User: How does a nanobody cover a site that mixes exposed hydrophobic side chains with charged groups and backbone that needs hydrogen-bond partners? The target is a histidine kinase from Eubacteriales, possibly a single domain of it.

Target sequence: MPGTKKVKELMVPVSEYPVVYNTDTLKDAIKILKNHIDENKGHRSVIVLKREGTEEKIAGLLTVGDILNAIKVKTMCKDDDGDFTMSWSRFYHVGSLCNIITKVGEAISPLVTEFVQSEQDVSDAIRILMTNDINILPVFEGGKLVGIIRAIDILDYIGDLL

Starting nanobody: QVQLVESGGGLVQAGGSLRLSCAASGFTFSKYQFHWYRQAPGKEREWVAAITSKDGEQHYADSVKGRFTISRDNAKNTVYLQMNSLKPEDTAVYYCNVMIFSRMLEFDNYWGQGTQVTVSA

The predicted pose of the binder on its target:
Amino acid sequence: MPGTKKVKELMVPVSEYPVVYNTDTLKDAIKILKNHIDENKGHRSVIVLKREGTEEKIAGLLTVGDILNAIKVKTMCKDDDGDFTMSWSRFYHVGSLCNIITKVGEAISPLVTEFVQSEQDVSDAIRILMTNDINILPVFEGGKLVGIIRAIDILDYIGDLL
Amino acid sequence: QVQLVESGGGLVQAGGSLRLSCAASGFTFSKYQFHWYRQAPGKEREWVAAITSKDGEQHYADSVKGRFTISRDNAKNTVYLQMNSLKPEDTAVYYCNVMIFSRMLEFDNYWGQGTQVTVSA
Repeated sequence: MPGTKKVKELMVPVSEYPVVYNTDTLKDAIKILKNHIDENKGHRSVIVLKREGTEEKIAGLLTVGDILNAIKVKTMCKDDDGDFTMSWSRFYHVGSLCNIITKVGEAISPLVTEFVQSEQDVSDAIRILMTNDINILPVFEGGKLVGIIRAIDILDYIGDLL
Repeated sequence: QVQLVESGGGLVQAGGSLRLSCAASGFTFSKYQFHWYRQAPGKEREWVAAITSKDGEQHYADSVKGRFTISRDNAKNTVYLQMNSLKPEDTAVYYCNVMIFSRMLEFDNYWGQGTQVTVSA
């Protein structure tokens, strides 16, 4: 039963994600994510860290959609002939300066206001995802971020049961 | 300045009930999910219950399901934990917890000072 499966059993642990800092550039993040995907690790997101004094805190998650959206915005600020958002041939030539200077911290998606505990049932996560019309939730244990559970992870699990 | 203040702990006999309160201030209370945790002496802090910001959905650890009820009063900026059918195993310091997203890109984890719950056999 999905109601007895725990979130920690389906989440992707934070240790499996590549890491960047909020002060890194989108160019840095793209290179790191591409290398991670090329190593067949399967995750299409990067965990973003922020340094506070001598400690590191998690500042967010940077998805492929976040990166593309940030590139689109910067390309439009440099576009001489109109909206140059998803044309790959124009993207490289028009947006190269904007892409280089854009910081990861400026591209991170809006606030995540809901999350789950590692010991919660997967059914709890499903309800939160559906109620909030979102596809990913951070997973906490003892006040620390330990993983990410995604709608696709839950769907993959459901598919295995069919 | 974010503050969480728990109250309502005490000594109770097994089978009894207690209601904990967590008064919150310094942020927009209604936007955030709240949690209760507990920590028994010599043990790791363990999650007990959660209440979401949207729709106020309630979630519980297996060890307390059916006995504990988490609730929130957005008008009073207060989270409650109604604890019924208490067992000696429930003896712990209970902590209120919120994660607040400060500026656009970071969140901070806030804890209250805790309130002691002692359940005698």

Advisor: It has to bury the nonpolar surface while giving polar groups a substitute for the water they lose. All structures and binding outcomes here are computed, and none is measured. Numbering runs sequentially along each chain, with no antibody scheme. Each step changes the parent, meaning the best binder so far.

User: What happens with serine 53 to proline, lysine 54 to tyrosine, methionine 104 to leucine and asparagine 109 to serine?

Advisor: Predicted binding is far weaker, so the parent stays. In the parent, Ser53 and Lys54 donate backbone hydrogen bonds to target Glu114. Proline lacks the necessary amide hydrogen, but the variant cannot be placed reliably, and any of the changes could contribute.

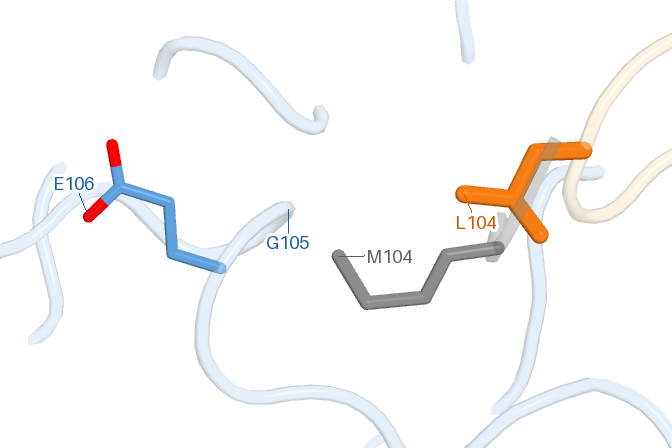
Methionine 104 to leucine near target Gly105 and Glu106, with the old side chain gray, the new one orange and target residues blue. Each close-up shows one of several predicted models, with close polar atoms joined by dashes; some don't hold up in repeat predictions, and the text doesn't count them.

User: And lysine 31 to leucine with aspartate 108 to histidine?

Advisor: The pair greatly underperforms in silico and is dropped. Lys31 only grazes target Thr113, as Asp108 does target Lys57. The variant has no dependable pose, and these light contacts do not explain the loss.

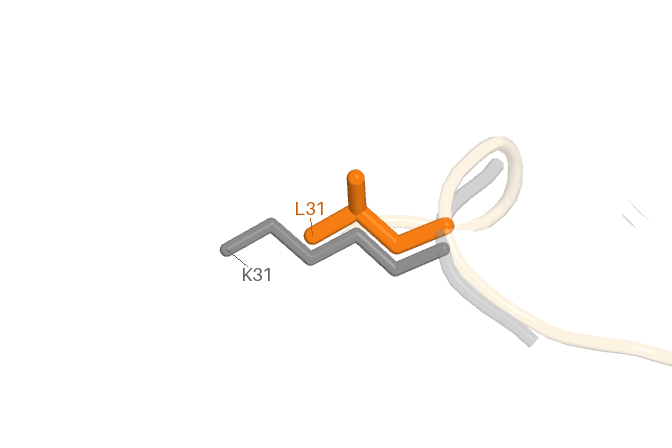
Lysine 31 to leucine, with no target residue near enough to draw.

User: What about phenylalanine 107 to tyrosine and asparagine 109 to alanine?

Advisor: This is expected to be a stronger binder and becomes the parent. Tyr107 keeps the ring contact with target Phe140, adding packing and a hydrogen bond at target Leu145. Ala109 gives up a bond to the backbone of target Gly143. The new hydroxyl plausibly helps by satisfying Leu145's backbone, though neither change is tested alone.

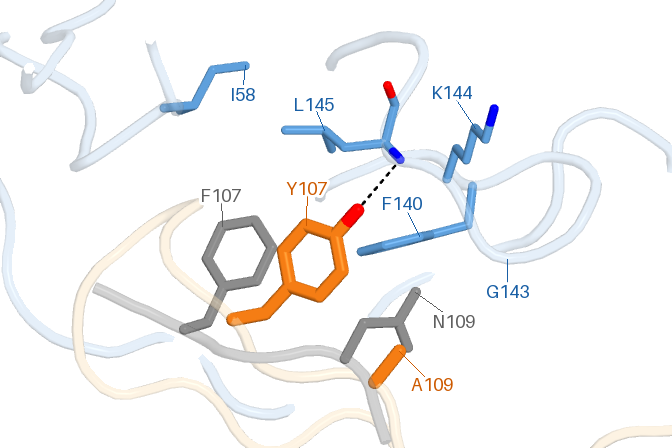
Phenylalanine 107 to tyrosine and asparagine 109 to alanine, beside target Phe140, Gly143 and Leu145.

User: How about lysine 54 to histidine, glutamate 57 to aspartate, phenylalanine 101 to tyrosine and arginine 103 to lysine?

Advisor: Together they are predicted to be very damaging, and none is kept. Asp57 preserves the salt bridge to target Arg127, but His54 leaves target Thr131, Lys103 leaves target Ile108, and Tyr101 loses target Phe115, Pro138 and Phe140. Similar-looking side chains can apparently undo much of the packing.

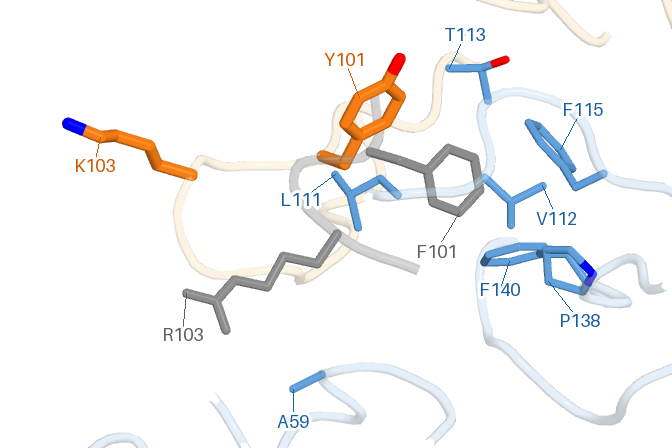
Phenylalanine 101 to tyrosine and arginine 103 to lysine, with target Leu111, Thr113, Phe115 and Phe140.

User: Threonine 52 to isoleucine with serine 102 to arginine?

Advisor: Predicted binding is about the same, and the parent stands. Ile52 loosens the contact with target Ile128, and Arg102 brings its positive charge near target Lys50. New contacts from the binder's His59 to target Gln120 and Ile128 may compensate.

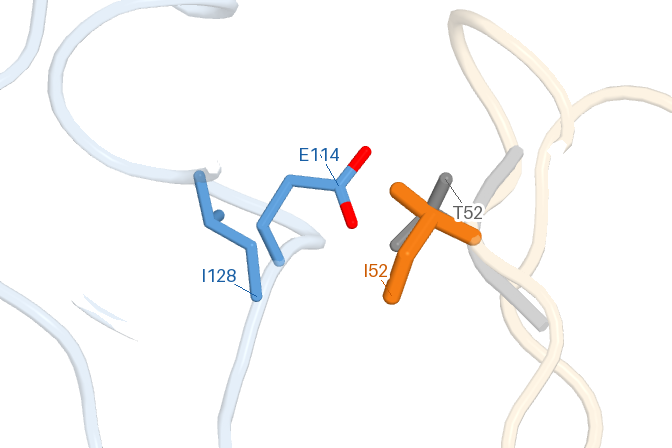
Threonine 52 to isoleucine, near target Glu114 and Ile128.

User: What do serine 53 to tyrosine and alanine 109 to glutamine do?

Advisor: They underperform in silico and are discarded. Tyr53 lies against target Thr113 and Glu114, bonding to the former but losing serine's bonds to the latter. Gln109 bonds to target Gly143, while Tyr107 loses its hold on target Leu145. The new contacts seem not to repay the old.

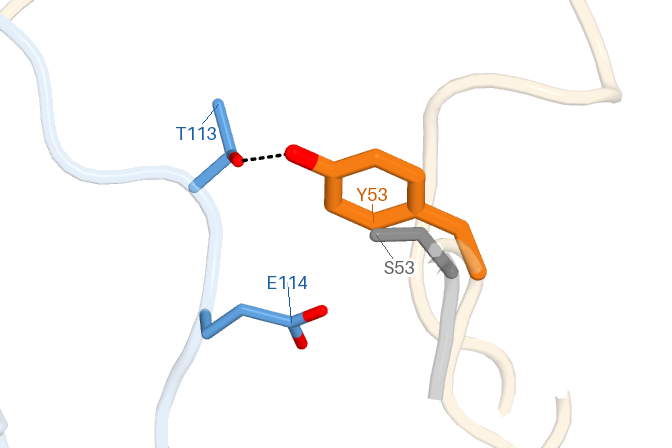
Serine 53 to tyrosine, beside target Thr113 and Glu114.

User: And phenylalanine 101 to methionine alone?

Advisor: A weaker binder is expected, so phenylalanine stays. Methionine still reaches target Leu111, Phe115 and Phe140, but trades target Pro138 for Thr113. A rigid ring probably fits this aromatic patch better than a flexible chain does.

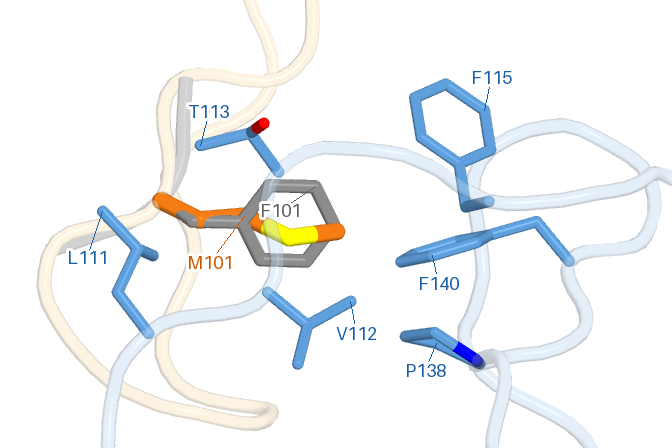
Phenylalanine 101 to methionine, among target Leu111, Phe115, Pro138 and Phe140.

User: What about tyrosine 32 to tryptophan and tyrosine 107 to tryptophan?

Advisor: Predicted binding is weaker, and both tyrosines remain. Trp32 gains contact with target Thr113 and Trp107 with target Ile58, but the hydrogen bond to the backbone of target Leu145 disappears. Extra surface may be a poor substitute for that bond.

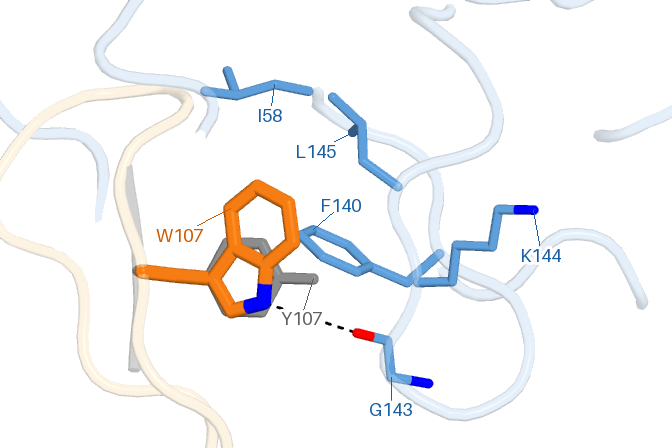
Tyrosine 107 to tryptophan, with target Ile58, Phe140 and Leu145.

User: Glutamine 33 to methionine?

Advisor: The change is predicted to be tolerated, without a gain, so it is not adopted. Gln33 hydrogen-bonds to target Glu114 and the backbone of target Phe115, whereas methionine simply rests against both. Packing seems able to replace those bonds.

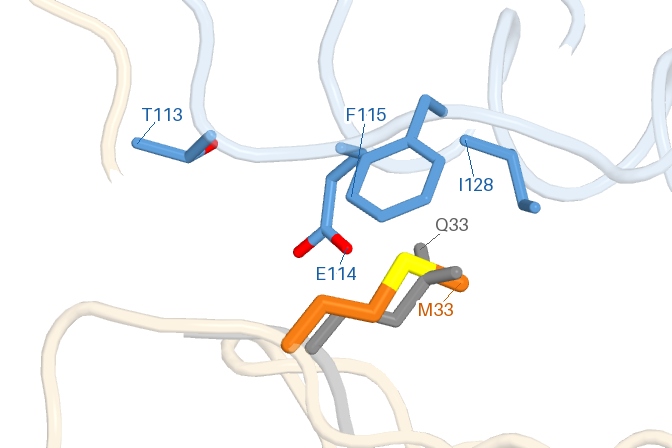
Glutamine 33 to methionine, beside target Glu114 and Phe115.

User: How about serine 53 to isoleucine, glycine 56 to asparagine, methionine 99 to valine and arginine 103 to glycine?

Advisor: This set outperforms the parent in silico and replaces it. Ile53 presses against target Thr113 and Glu114 while keeping its backbone bond to Glu114. The smaller Val99 still meets target Phe115 and Phe140. Asn56 makes no lasting contact, and Gly103 gives up arginine's contacts with target Gly105 and Ile108. Better packing or a freer loop could be responsible, but the credit cannot be divided.

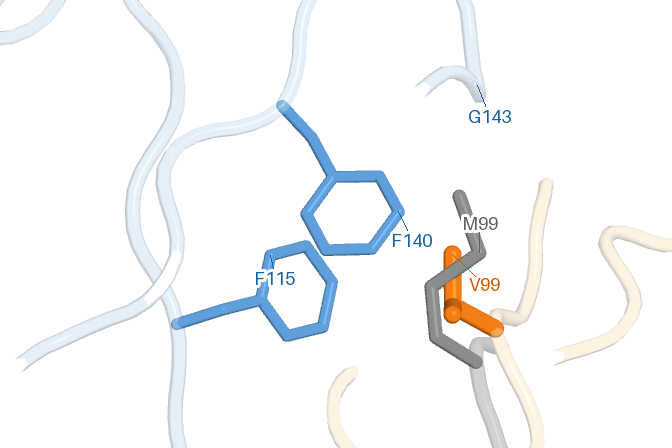
Methionine 99 to valine, near target Phe115, Phe140 and Gly143.

User: And lysine 54 to leucine with leucine 105 to methionine?

Advisor: The pair is predicted to be damaging and is left out. Leu54 still touches target Thr131 but loses lysine's hydrogen bond to its backbone. Met105 reaches target Ile47 and Ile148 while leaving target Pro138. Touching more residues need not mean a better fit.

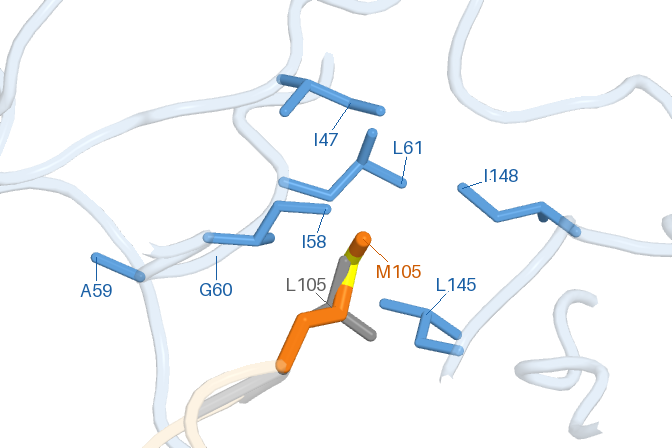
Leucine 105 to methionine, among target Ile47, Ile58, Leu61, Leu145 and Ile148.

User: What of isoleucine 53 to serine and methionine 104 to isoleucine?

Advisor: This variant is expected to be a weaker binder, so the parent holds. Ser53 bonds to target Glu114 through its side chain, but binder positions 53 and 54 both lose their backbone bonds to it. Ile104 merely brushes target Pro110, where methionine also covers target Gly60, Leu61, Ile108 and Ser109. Either loop could account for the decline.

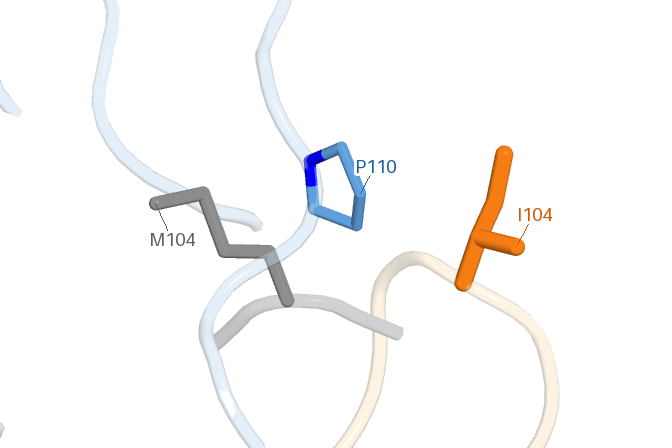
Methionine 104 to isoleucine near target Pro110, with the old binder laid onto the new pose.

User: Glutamine 33 to arginine, threonine 52 to methionine, leucine 105 to tyrosine and aspartate 108 to asparagine?

Advisor: Predicted binding is much weaker, and nothing carries forward. The parent's Leu105 nestles among target Ile58, Leu61, Pro138 and Leu145, where tyrosine may be too large. With no trustworthy pose for the variant, that remains a guess.

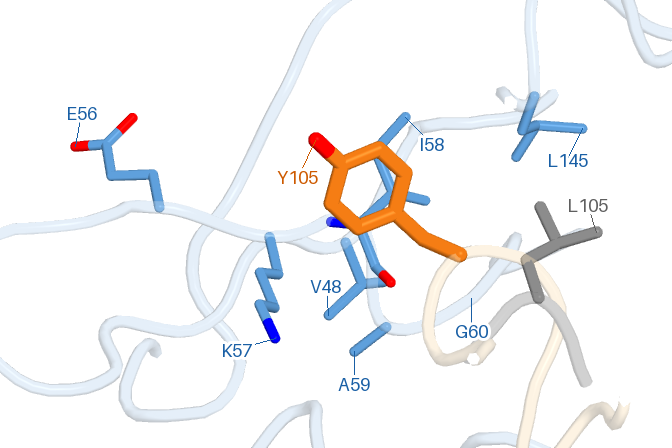
Leucine 105 to tyrosine near target Ile58, Gly60 and Leu145, with the variant laid onto the parent's pose.

User: What follows from histidine 35 to tyrosine and phenylalanine 101 to leucine?

Advisor: The design underperforms badly in silico and is set aside. Tyr35 loses histidine's hydrogen bond to target Gln117 and its contact with target Phe115. Leu101 meets target Leu111 instead of Phe115 and Phe140. Gln33 also slips off target Phe115, so uncovering that ring is a likely cost.

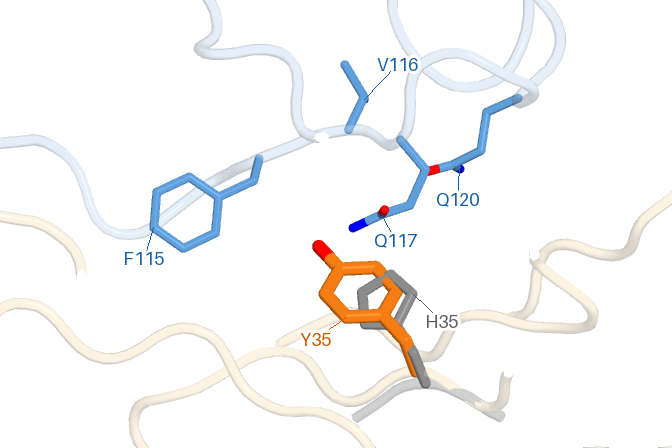
Histidine 35 to tyrosine, beside target Phe115 and Gln117.

User: And methionine 104 to glycine?

Advisor: It is predicted to be advantageous, giving a new parent. Methionine's packing gives way to light contacts with target Ala59 and the target loop from Ile108 to Val112, while Tyr37 gains packing against target Gln117. Glycine's small size and backbone freedom may let the binder's CDR3 loop settle more comfortably.

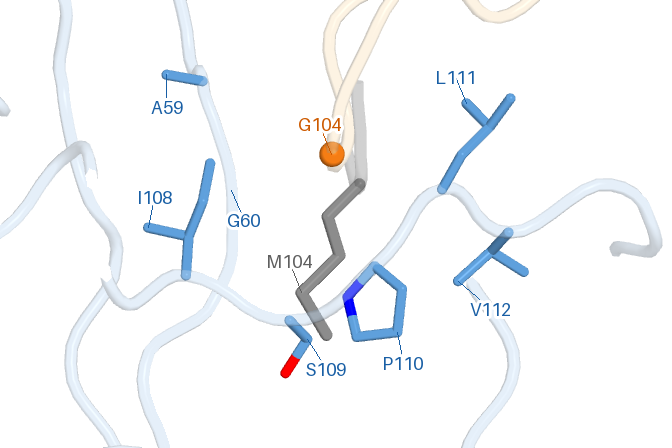
Methionine 104 to glycine, beside target Ala59, Gly60 and Ile108 through Val112.

User: How about lysine 54 to arginine with glycine 104 to phenylalanine?

Advisor: A far weaker binder is expected, and the parent is retained. Arg54 reproduces lysine's contacts. Phe104 leans on target Leu61 and Ser109, but its neighbor Leu105 loses a backbone hydrogen bond with target Ala59. The ring may displace the loop, although Glu57 also loses its bond to target Thr131, and arginine cannot be cleared.

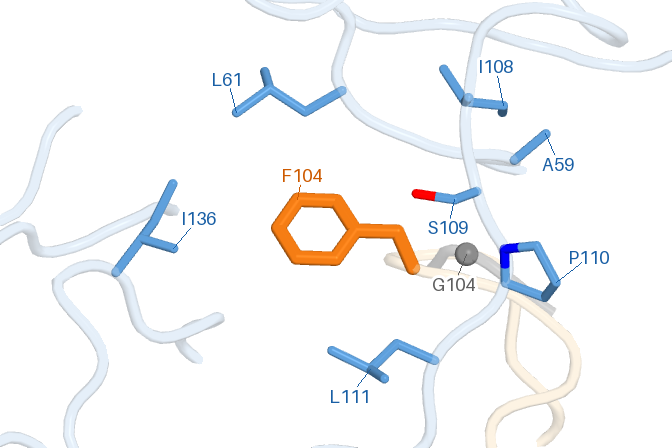
Glycine 104 to phenylalanine, with target Ala59, Leu61 and Ser109.

User: Asparagine 97 to aspartate and phenylalanine 101 to tyrosine?

Advisor: These are predicted to be severely damaging and are not kept. Either residue at 97 only skims target Gln117. Tyr101 retains target Thr113 but loses target Leu111, Val112, Phe115 and Phe140, and Leu105 loosens too. As in the earlier step with Tyr101, the hydroxyl may be unwelcome in this nonpolar patch.

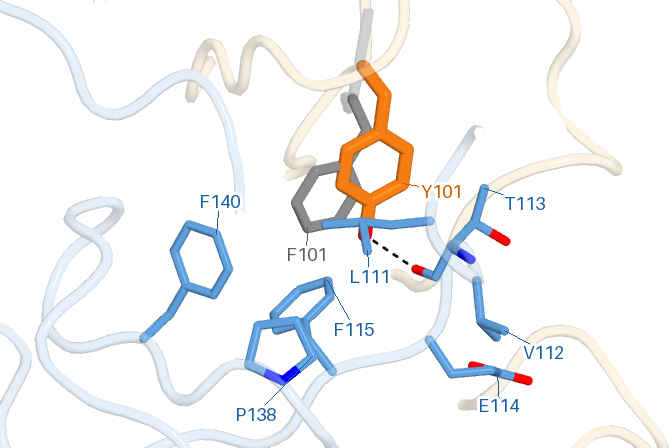
Phenylalanine 101 to tyrosine, with target Leu111, Thr113, Phe115 and Phe140.

User: What about phenylalanine 101 to tryptophan and glutamate 106 to asparagine?

Advisor: Predicted binding is weaker, so the parent stays. Trp101 keeps the aromatic contacts and bonds to the backbone of target Thr113, but leaves target Leu111. Asn106 makes a backbone bond with target Ala59 and forfeits the salt bridge to target Lys50. Either the added bulk or the lost charge could matter.

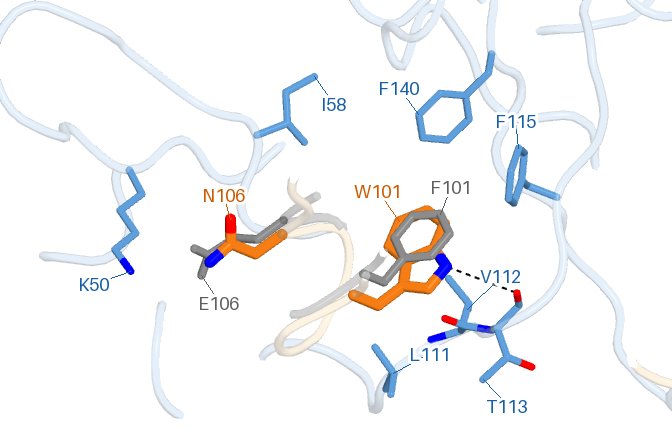
Phenylalanine 101 to tryptophan and glutamate 106 to asparagine, with target Lys50, Thr113, Phe115 and Phe140.

User: Which design is best overall, and what does this target want?

Advisor: The best is the parent that gains Gly104, and its predicted binding is far stronger than the starting design's. It also carries Ile53, Asn56, Val99, Gly103, Tyr107 and Ala109.

Final sequence: QVQLVESGGGLVQAGGSLRLSCAASGFTFSKYQFHWYRQAPGKEREWVAAITIKDNEQHYADSVKGRFTISRDNAKNTVYLQMNSLKPEDTAVYYCNVVIFSGGLEYDAYWGQGTQVTVSA

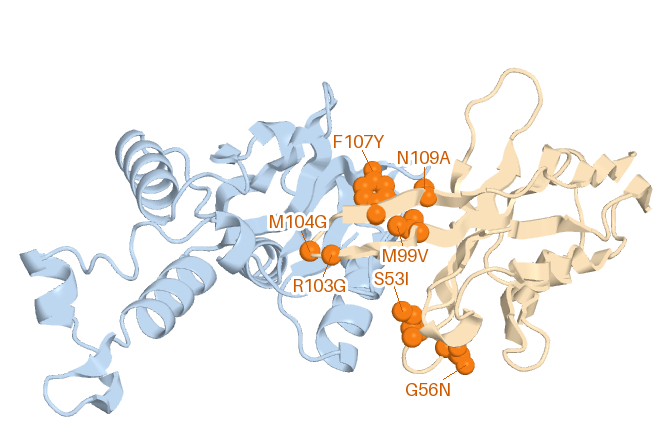
The whole final complex, with the target pale blue, the binder pale orange and side chains that differ from the start as orange spheres.

The predictions favor hydrophobic cover for target Phe115 and Phe140, supplied by the binder's Val99, Phe101 and Tyr107. Phenylalanine fares best among the residues tried at 101, and tyrosine at 107 adds a bond to the backbone of target Leu145. Glycine is favored at 104, next to a Leu105 that fills a nonpolar patch and pairs its backbone with target Ala59.

Around this core, the favored design keeps backbone bonds from Ile53 and Lys54 to target Glu114, hydrogen bonds from His35 and Tyr37 to target Gln117, and salt bridges from Glu57 and Glu106 to target Arg127 and Lys50, respectively. Binder position 33 accepts glutamine or methionine.

The predictions argue against methionine at 101, bulk at 104, and changes that trade away the bonds to target Glu114 from positions 53 and 54. They also cast doubt on a hydroxyl at 101 and tryptophan at 107. The preferences for Phe101 and Gly104 over methionine are the firmest, since the others rest on changes made in combination.